A nanobody against a YlbF family regulator

An exposed phenylalanine sits in the middle of a helical patch on our target, a YlbF family regulator from the Terrabacteria group, with acidic and basic side chains around it. All the structures and binding outcomes here are computer predictions from a model's assessment of the interface, not measurements.

The target sequence: MIYTEVIEKTYELVDAIKQSGEYKDYIFYAKKVEKDNELKLLLAEYHKARDEFEQALKYKDYYPNFDIVKKRLQEQKLKLVNHVLFKQYKQAEKRLEQHLNEIEYRLKQLVNIKEKHGKIYYDR

The starting nanobody: QVQLVESGGGLVQPGGRLRLSCAASGFTFSDYFLQWYRQSPGTERELVAAIGVSGRLIDYGDSVKGRFTISRDNAKTTVYLEMNSLKPEDTATYYCSAGTAEDEYWGRGTQVTVSS

In silico complex, binder last:
Amino acid sequence: MIYTEVIEKTYELVDAIKQSGEYKDYIFYAKKVEKDNELKLLLAEYHKARDEFEQALKYKDYYPNFDIVKKRLQEQKLKLVNHVLFKQYKQAEKRLEQHLNEIEYRLKQLVNIKEKHGKIYYDR
Amino acid sequence: QVQLVESGGGLVQPGGRLRLSCAASGFTFSDYFLQWYRQSPGTERELVAAIGVSGRLIDYGDSVKGRFTISRDNAKTTVYLEMNSLKPEDTATYYCSAGTAEDEYWGRGTQVTVSS
């Protein structure tokens, strides 16, 4: 009975989060990002450049094209982060994260867990 | 049925001000992301301003930042665009848009003309 009650209240909290303006703004942009073909291509190019950079990083001292691979990654990242829809999506994501962090903070205060340390022995 | 009705457009001199309103009906306004777009003949529609469901996610087109302000009044089911320091390049038909992840509605537009 008590355990079932806690599970029921947990689902009620999730439903309340899903009714928040921050969640709805995030889902709006997440769906737009999922369907945008230009942004899909930018993400694919960014991931490709990221993988090449990670491979080059393993052999940095002996990799003759390391600076080129690094510059290509920087260029692809710049294209991605300057994309209007991607900026709007990341802005909405950040606000949702801030909203969730506030909820987590309040829950920890109620159950006497100090968030700023992560472990109780930091309070000593 | 769903309606978005823009109003407040008109003829104004450069440096002038206008306030656009978009009255909404037929849907749960407070659940919708709201946007203003504009379009001049021979151009594509461009985003002017956006305000999220939260009322805290706000964005503006680069050409209107600092001059235009979007706001929403959920009790009146109305979104507003305050337009200050108007320029001839702001001349366009202004459209209200309301959307969710699944739905998108558009108004018929209101004309704004900035001319001497």
């Amino acid at each position: 009975m008590i355990y079932t009650e806690v599970i029921e209240k947990t689902y009620e909290l999730v439903d309340a989060i899903k009714q928040s303006g921050e969640y709805k703004d995030y889902i709006f942009y997440a769906k737009k990002v999922e369907k945008d073909n230009e942004l899909k291509l930018l993400l694919a190019e960014y991931h490709k450049a990221r993988d090449e950079f990670e491979q080059a990083l393993k052999y940095k001292d002996y990799y003759p094209n390391f600076d080129i691979v690094k510059k290509r990654l920087q260029e692809q990242k710049l294209k991605l982060v300057n994309h209007v829809l991607f900026k709007q999506y990341k802005q909405a994501e950040k606000r949702l994260e801030q909203h969730l962090n506030e909820i987590e903070y309040r829950l920890k205060q109620l159950v006497n867990i100090k968030e700023k340390h992560g472990k109780i022995y930091y309070d000593r | 049925q769903v309606q978005l009705v823009e109003s407040g457009g008109g003829l104004v001199q450069p440096g002038g001000r206008l306030r656009l309103s978009c009255a909404a009906s037929g849907f749960t306004f407070s659940d919708y992301f709201l946007q203003w777009y504009r379009q001049s003949p021979g151009t594509e529609r461009e985003l002017v301003a956006a305000i999220g469901v939260s009322g805290r996610l706000i964005d503006y087109g680069d050409s209107v930042k600092g001059r235009f302000t979007i706001s929403r009044d959920n009790a009146k089911t109305t979104v507003y665009l305050e337009m200050n320091s108007l320029k001839p390049e702001d001349t366009a038909t202004y459209y209200c848009s309301a959307g969710t992840a699944e739905d998108e509605y558009w108004g018929r537009g209101t004309q704004v003309t900035v001319s001497s």

That phenylalanine is target F28, and binder F33 in CDR1 lies against it and its neighbours D25 and Y29. Binder D31 forms a salt bridge with target K24. CDR2 stretches from target G21 and D25 across to Q88 and R95, while A101 in CDR3 rests on target I27 and K31. Each candidate mutates the best design so far, initially this nanobody, and is judged against it.

The first candidate is R56S/T100N. Binder R56 in CDR2 pairs with target E22 but also lies against the like-charged R95, and T100 in CDR3 grazes target F28. Predicted affinity is lower. No reliable bound structure emerges, so the loss of the salt bridge is only a possible cause.

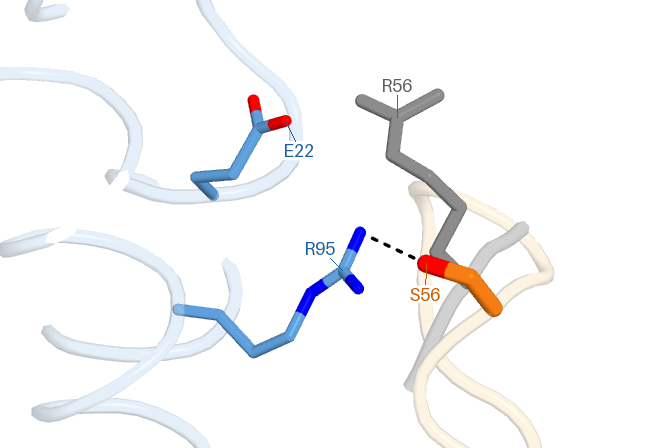
R56S beside target E22 and R95, with the old side chain gray, the new one orange and target residues blue. These views use one predicted model apiece and draw its polar contacts as dashes; some don't hold up in repeat predictions, and the text doesn't count them.

S54H/R56K changes the same arginine along with binder S54, which touches target G21 and hydrogen-bonds to D25 through both side chain and backbone. The pair is predicted to weaken binding. The placement is uncertain, but since lysine keeps the charge, histidine's bulk or lysine's shorter reach may be responsible.

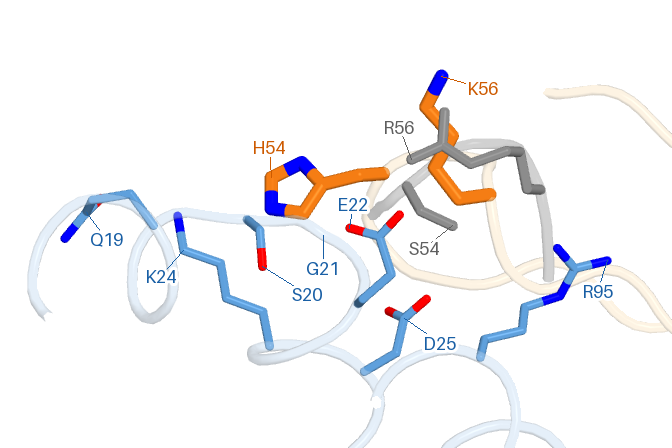
S54H/R56K with target G21, E22, D25 and R95.

R56S/E102D removes the arginine between target E22 and R95 and shortens binder E102, a CDR3 residue with no lasting contact. This is predicted to impair binding, and the complex is poorly defined. Suspicion falls on R56S, shared with the first candidate, although it is not tested alone.

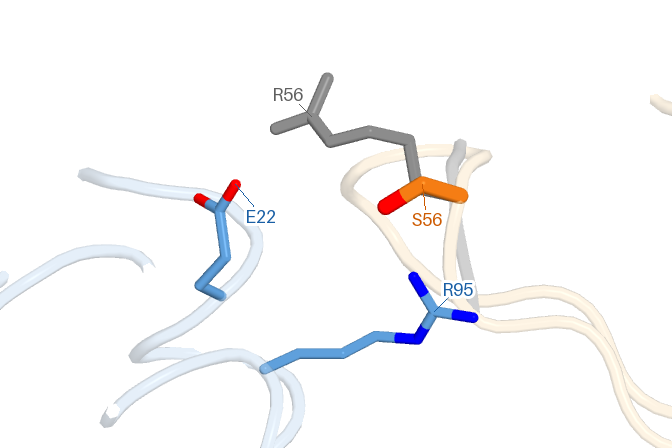
R56S with target E22 and R95.

In V53N/S54Y, the serine that bonds to target D25 changes together with binder V53, which lies on target G21 and K24 and offers D25 a backbone hydrogen bond. Predicted affinity drops. There is no trustworthy geometry to inspect, though this turn may sit too close to the helix to accept a tyrosine.

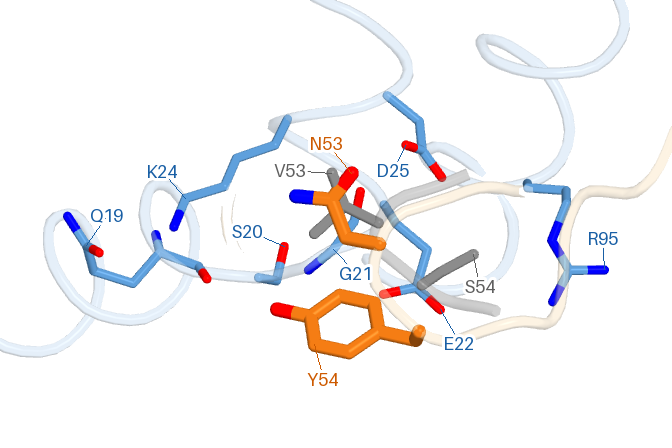
V53N/S54Y laid onto the earlier design's pose, near target G21, E22, K24 and D25.

S54T/G99P adds a methyl group to that serine and puts proline at binder G99, which brushes target F28. Binding is predicted to weaken, with no dependable docking. Threonine keeps the hydroxyl, so its branching or a restricted CDR3 backbone could be the difficulty.

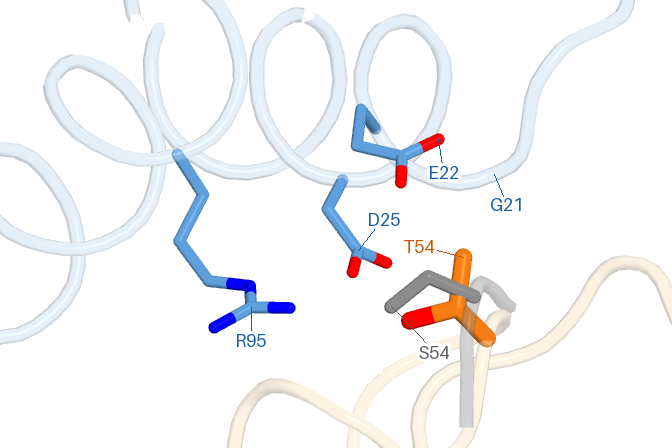
S54T with target G21, E22, D25 and R95.

F33V/T100N replaces the binder ring lying on target D25, F28 and Y29, plus the threonine at the edge of F28. Predicted affinity is much higher, and both mutations are carried forward. Binder V33 still covers target D25 and F28, while N100 remains peripheral. Binder Q35 and Y37 now hydrogen-bond to target K32, and framework L47 meets target V84, although binder S54 loses its backbone bond to D25 and binder D59 its bond to Q88. A smaller residue at 33 plausibly lets the framework face settle onto the helices, but the gain belongs to the pair.

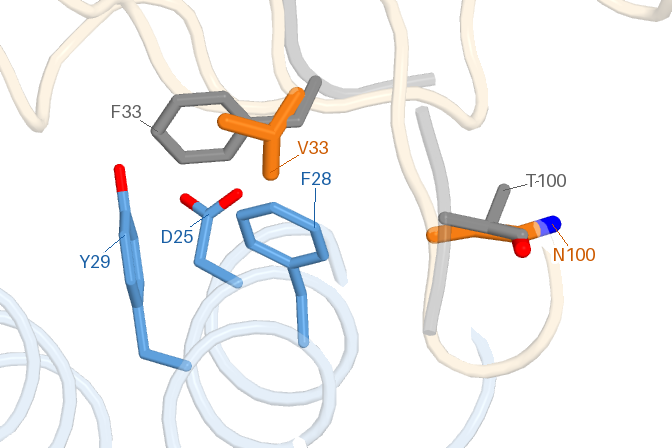
F33V/T100N with target D25, F28 and Y29.

Next comes R56L/N100D. In this background binder R56 lies against target R95 without a steady bridge to E22, and binder N100 skims target F28. Predicted affinity is essentially unchanged, so neither mutation is kept. Leucine still touches R95, and aspartate stays marginal. Relieving the like-charge contact apparently buys little, unless the other mutation offsets it.

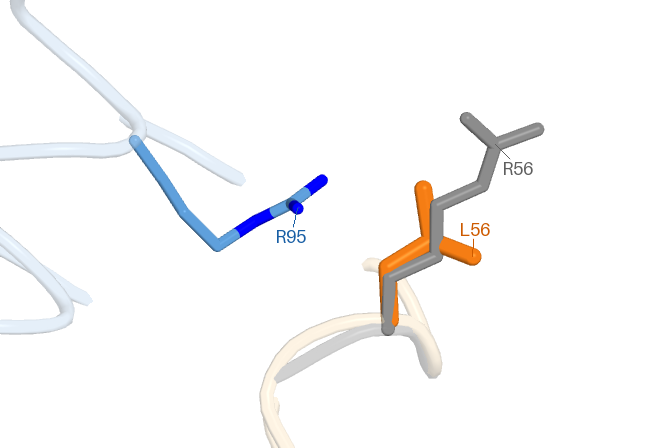
R56L beside target R95.

G55P/L57Y alters binder G55, which has no regular partner, and L57, which spreads over target D25, Y29, Q91, A92 and R95. The combination is predicted to improve binding and becomes the best design so far. Binder Y57 lies against target E22 and R95 and hydrogen-bonds to E22. Binder D59 gains a salt bridge to target R95, binder E104 reaches target F28, and binder Q35 switches its hydrogen bond from target K32 to Q88. The close approach of binder R56 to the charge of R95 also disappears. Tyrosine seems suited to this charged patch, and P55, without contacts of its own, may stiffen the turn, but their contributions cannot be separated.

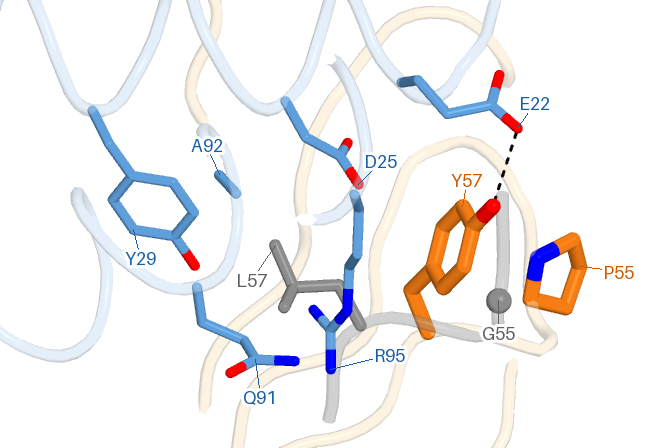
G55P/L57Y with target E22, D25, Y29, Q91, A92 and R95.

Q35E/S54L changes the binder glutamine bonded to target Q88 and the serine that now only grazes target G21. Predicted affinity is lower. Binder E35 touches target F28 and forms a salt bridge with K32, while L54 settles on target G21 and E22. However, binder Y57 loses its hold on E22, and both position 35 and L47 let go of Q88. The new contacts probably displace more useful ones.

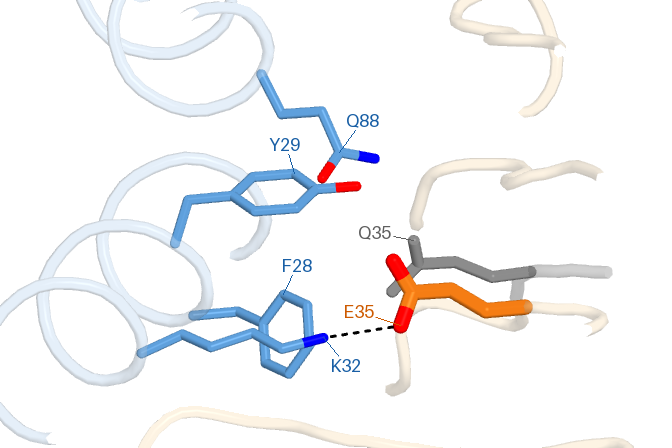
Q35E with target F28, Y29, K32 and Q88.

I58L/G99S involves two binder residues at the fringe, I58 near target R95 and G99 near target F28. It is predicted to impair binding severely, leaving no convincing bound arrangement. Such light contacts do not explain the loss. Loop shape might, since glycine permits backbone angles that serine and the earlier proline disfavor.

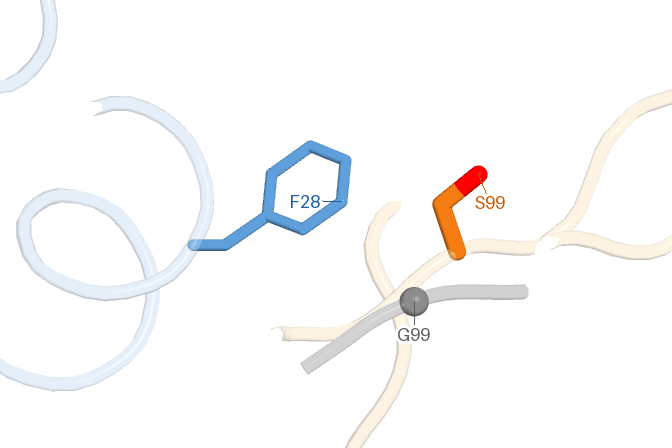
G99S beside target F28.

V33P/A101T replaces the binder valine on target D25 and F28 and the alanine on target I27. Predicted affinity falls sharply, and the nanobody cannot be placed with confidence. Proline removes a backbone hydrogen-bond donor and may distort the strand, or threonine may crowd I27.

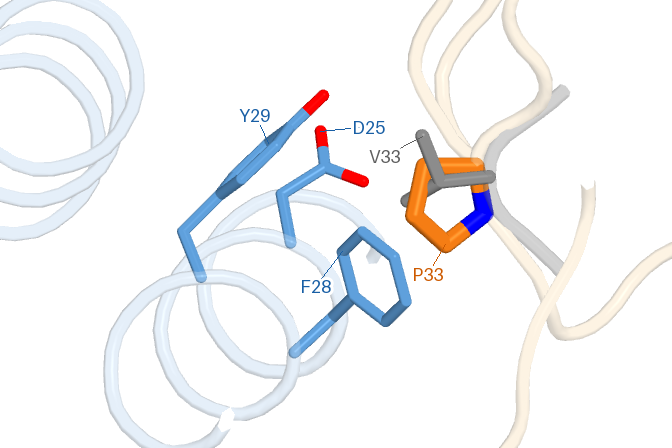
V33P with target D25, F28 and Y29.

With Q35Y/I58Q, the binder exchanges its hydrogen-bond partner for target Q88 and the isoleucine skirting target R95. These mutations are predicted to weaken binding. Binder Y35 lies on target F28 and bonds to K32, but binder E104 and Y37 lose those respective contacts, and Q58 stays peripheral. The tyrosine seems to take over its neighbours' jobs while abandoning Q88.

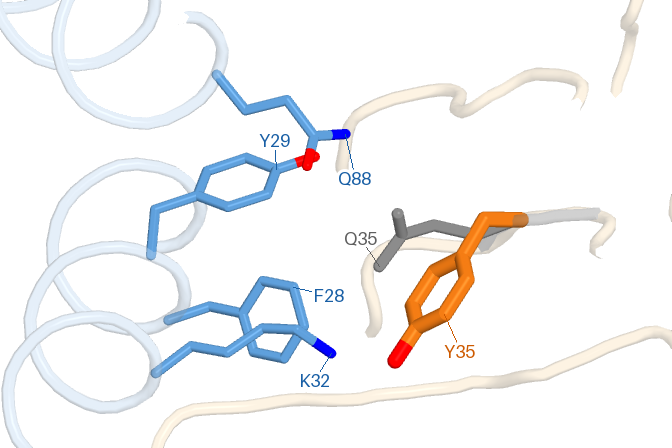
Q35Y with target F28, Y29, K32 and Q88.

Y57R/I58F changes that isoleucine together with the binder tyrosine spanning target E22 and R95. Predicted affinity goes down. Binder R57 bonds instead to the backbone of target Q88, and F58 finds no steady partner. Binder D59 loses its bridge to R95, and binder Q35 and L47 lose Q88. A positive charge near target R95 may disturb this network.

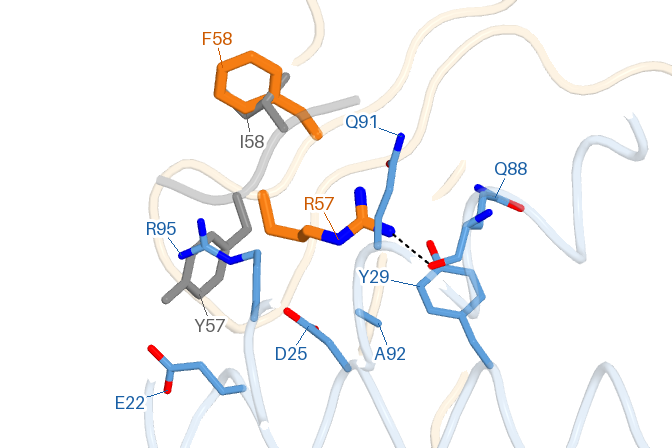
Y57R/I58F with target E22, Y29, Q88 and R95.

V33T/D59F swaps the binder valine on target D25 and F28 for a polar residue of similar shape, and replaces the aspartate paired with target R95. Predicted affinity stays about level, and the best design so far stands. Binder T33 hydrogen-bonds to target D25 and touches F28 and Y29, while F59 covers target V84, K87 and Q88. Binder Y57 loses E22 and R95, so gains and losses may roughly cancel.

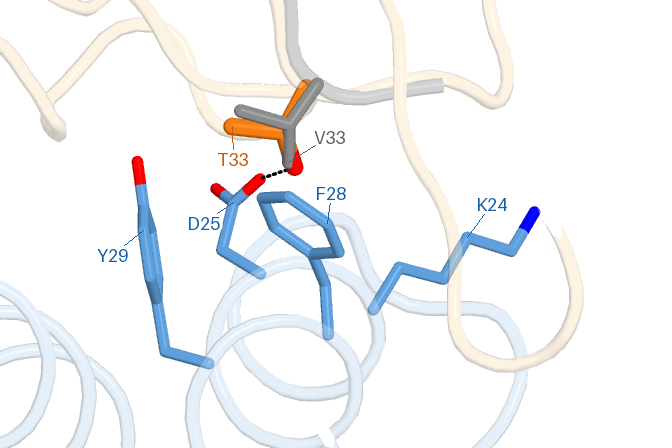
V33T with target K24, D25, F28 and Y29.

V33I/Y57N enlarges the same valine and shrinks the tyrosine lying on target E22 and R95. The result is lower predicted affinity. Binder I33 adds target Y29 to its contacts, N57 bonds to target D25 and still touches R95, and A101 slides from target I27 to K31. Either the lost E22 contact or a shift caused by the larger isoleucine could account for this.

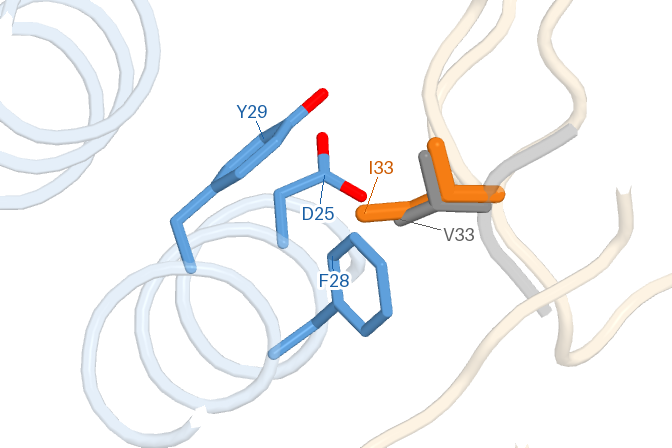
V33I with target D25, F28 and Y29.

V33F/Y57L restores the starting residues at those positions, giving up valine on target D25 and F28 and tyrosine on target E22 and R95. It is predicted to weaken binding greatly, and no well-defined complex results. Binder P55 and N100 are still present, so they appear insufficient alone, and V33, Y57 or both probably matter.

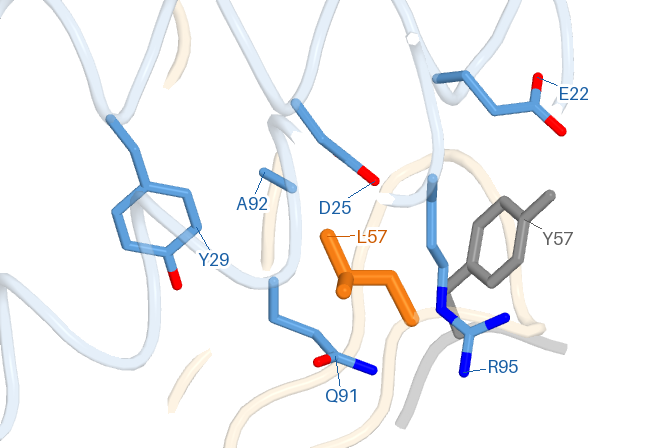
Y57L with target E22, D25, Y29, Q91, A92 and R95.

Q35W/G52Y puts aromatic rings at binder Q35, the partner of target Q88, and G52, which lightly touches target D25. Predicted affinity is far lower. The binding geometry is unresolved, but crowding by one or both rings is a reasonable guess.

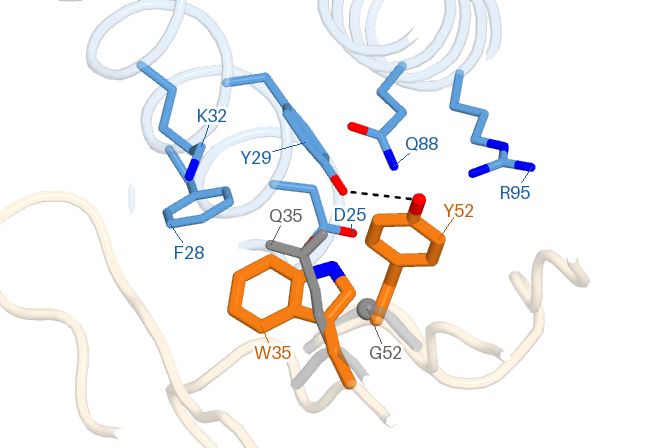
Q35W/G52Y with target D25, F28, Y29, K32, Q88 and R95.

The best design overall carries F33V/G55P/L57Y/T100N, and its predicted affinity is much higher than that of the starting nanobody.

Its sequence: QVQLVESGGGLVQPGGRLRLSCAASGFTFSDYVLQWYRQSPGTERELVAAIGVSPRYIDYGDSVKGRFTISRDNAKTTVYLEMNSLKPEDTATYYCSAGNAEDEYWGRGTQVTVSS

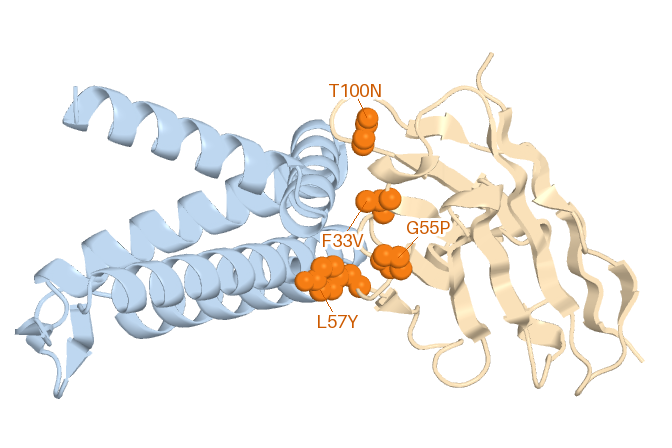
The whole final complex, with the target pale blue, the binder pale orange and side chains that differ from the start as orange spheres.

For this target, the predictions favor a compact, branched side chain at binder position 33 against target D25 and F28: valine, or perhaps threonine. Around it they favor polar partners for the target's charges, with binder D31 at target K24, binder Y37 and E104 at target K32, and binder R56, Y57 and D59 across target E22 and R95. Positions 56 and 59 seem to have some latitude, since each accepts a hydrophobic residue within a double mutation. Glutamine at binder 35 reaches target Q88, and nonpolar binder L47, V53 and A101 complete the packing on target V84, G21 and I27 respectively.

The predictions disfavor candidates with proline or phenylalanine at binder 33, an acid or aromatic ring at 35, larger residues at 52 or 54, or replacements for Y57, I58 or G99. All of these changes come in pairs, so the blame on any single one is provisional. A new salt bridge or hydrogen bond is best weighed against the contacts it takes from its neighbours.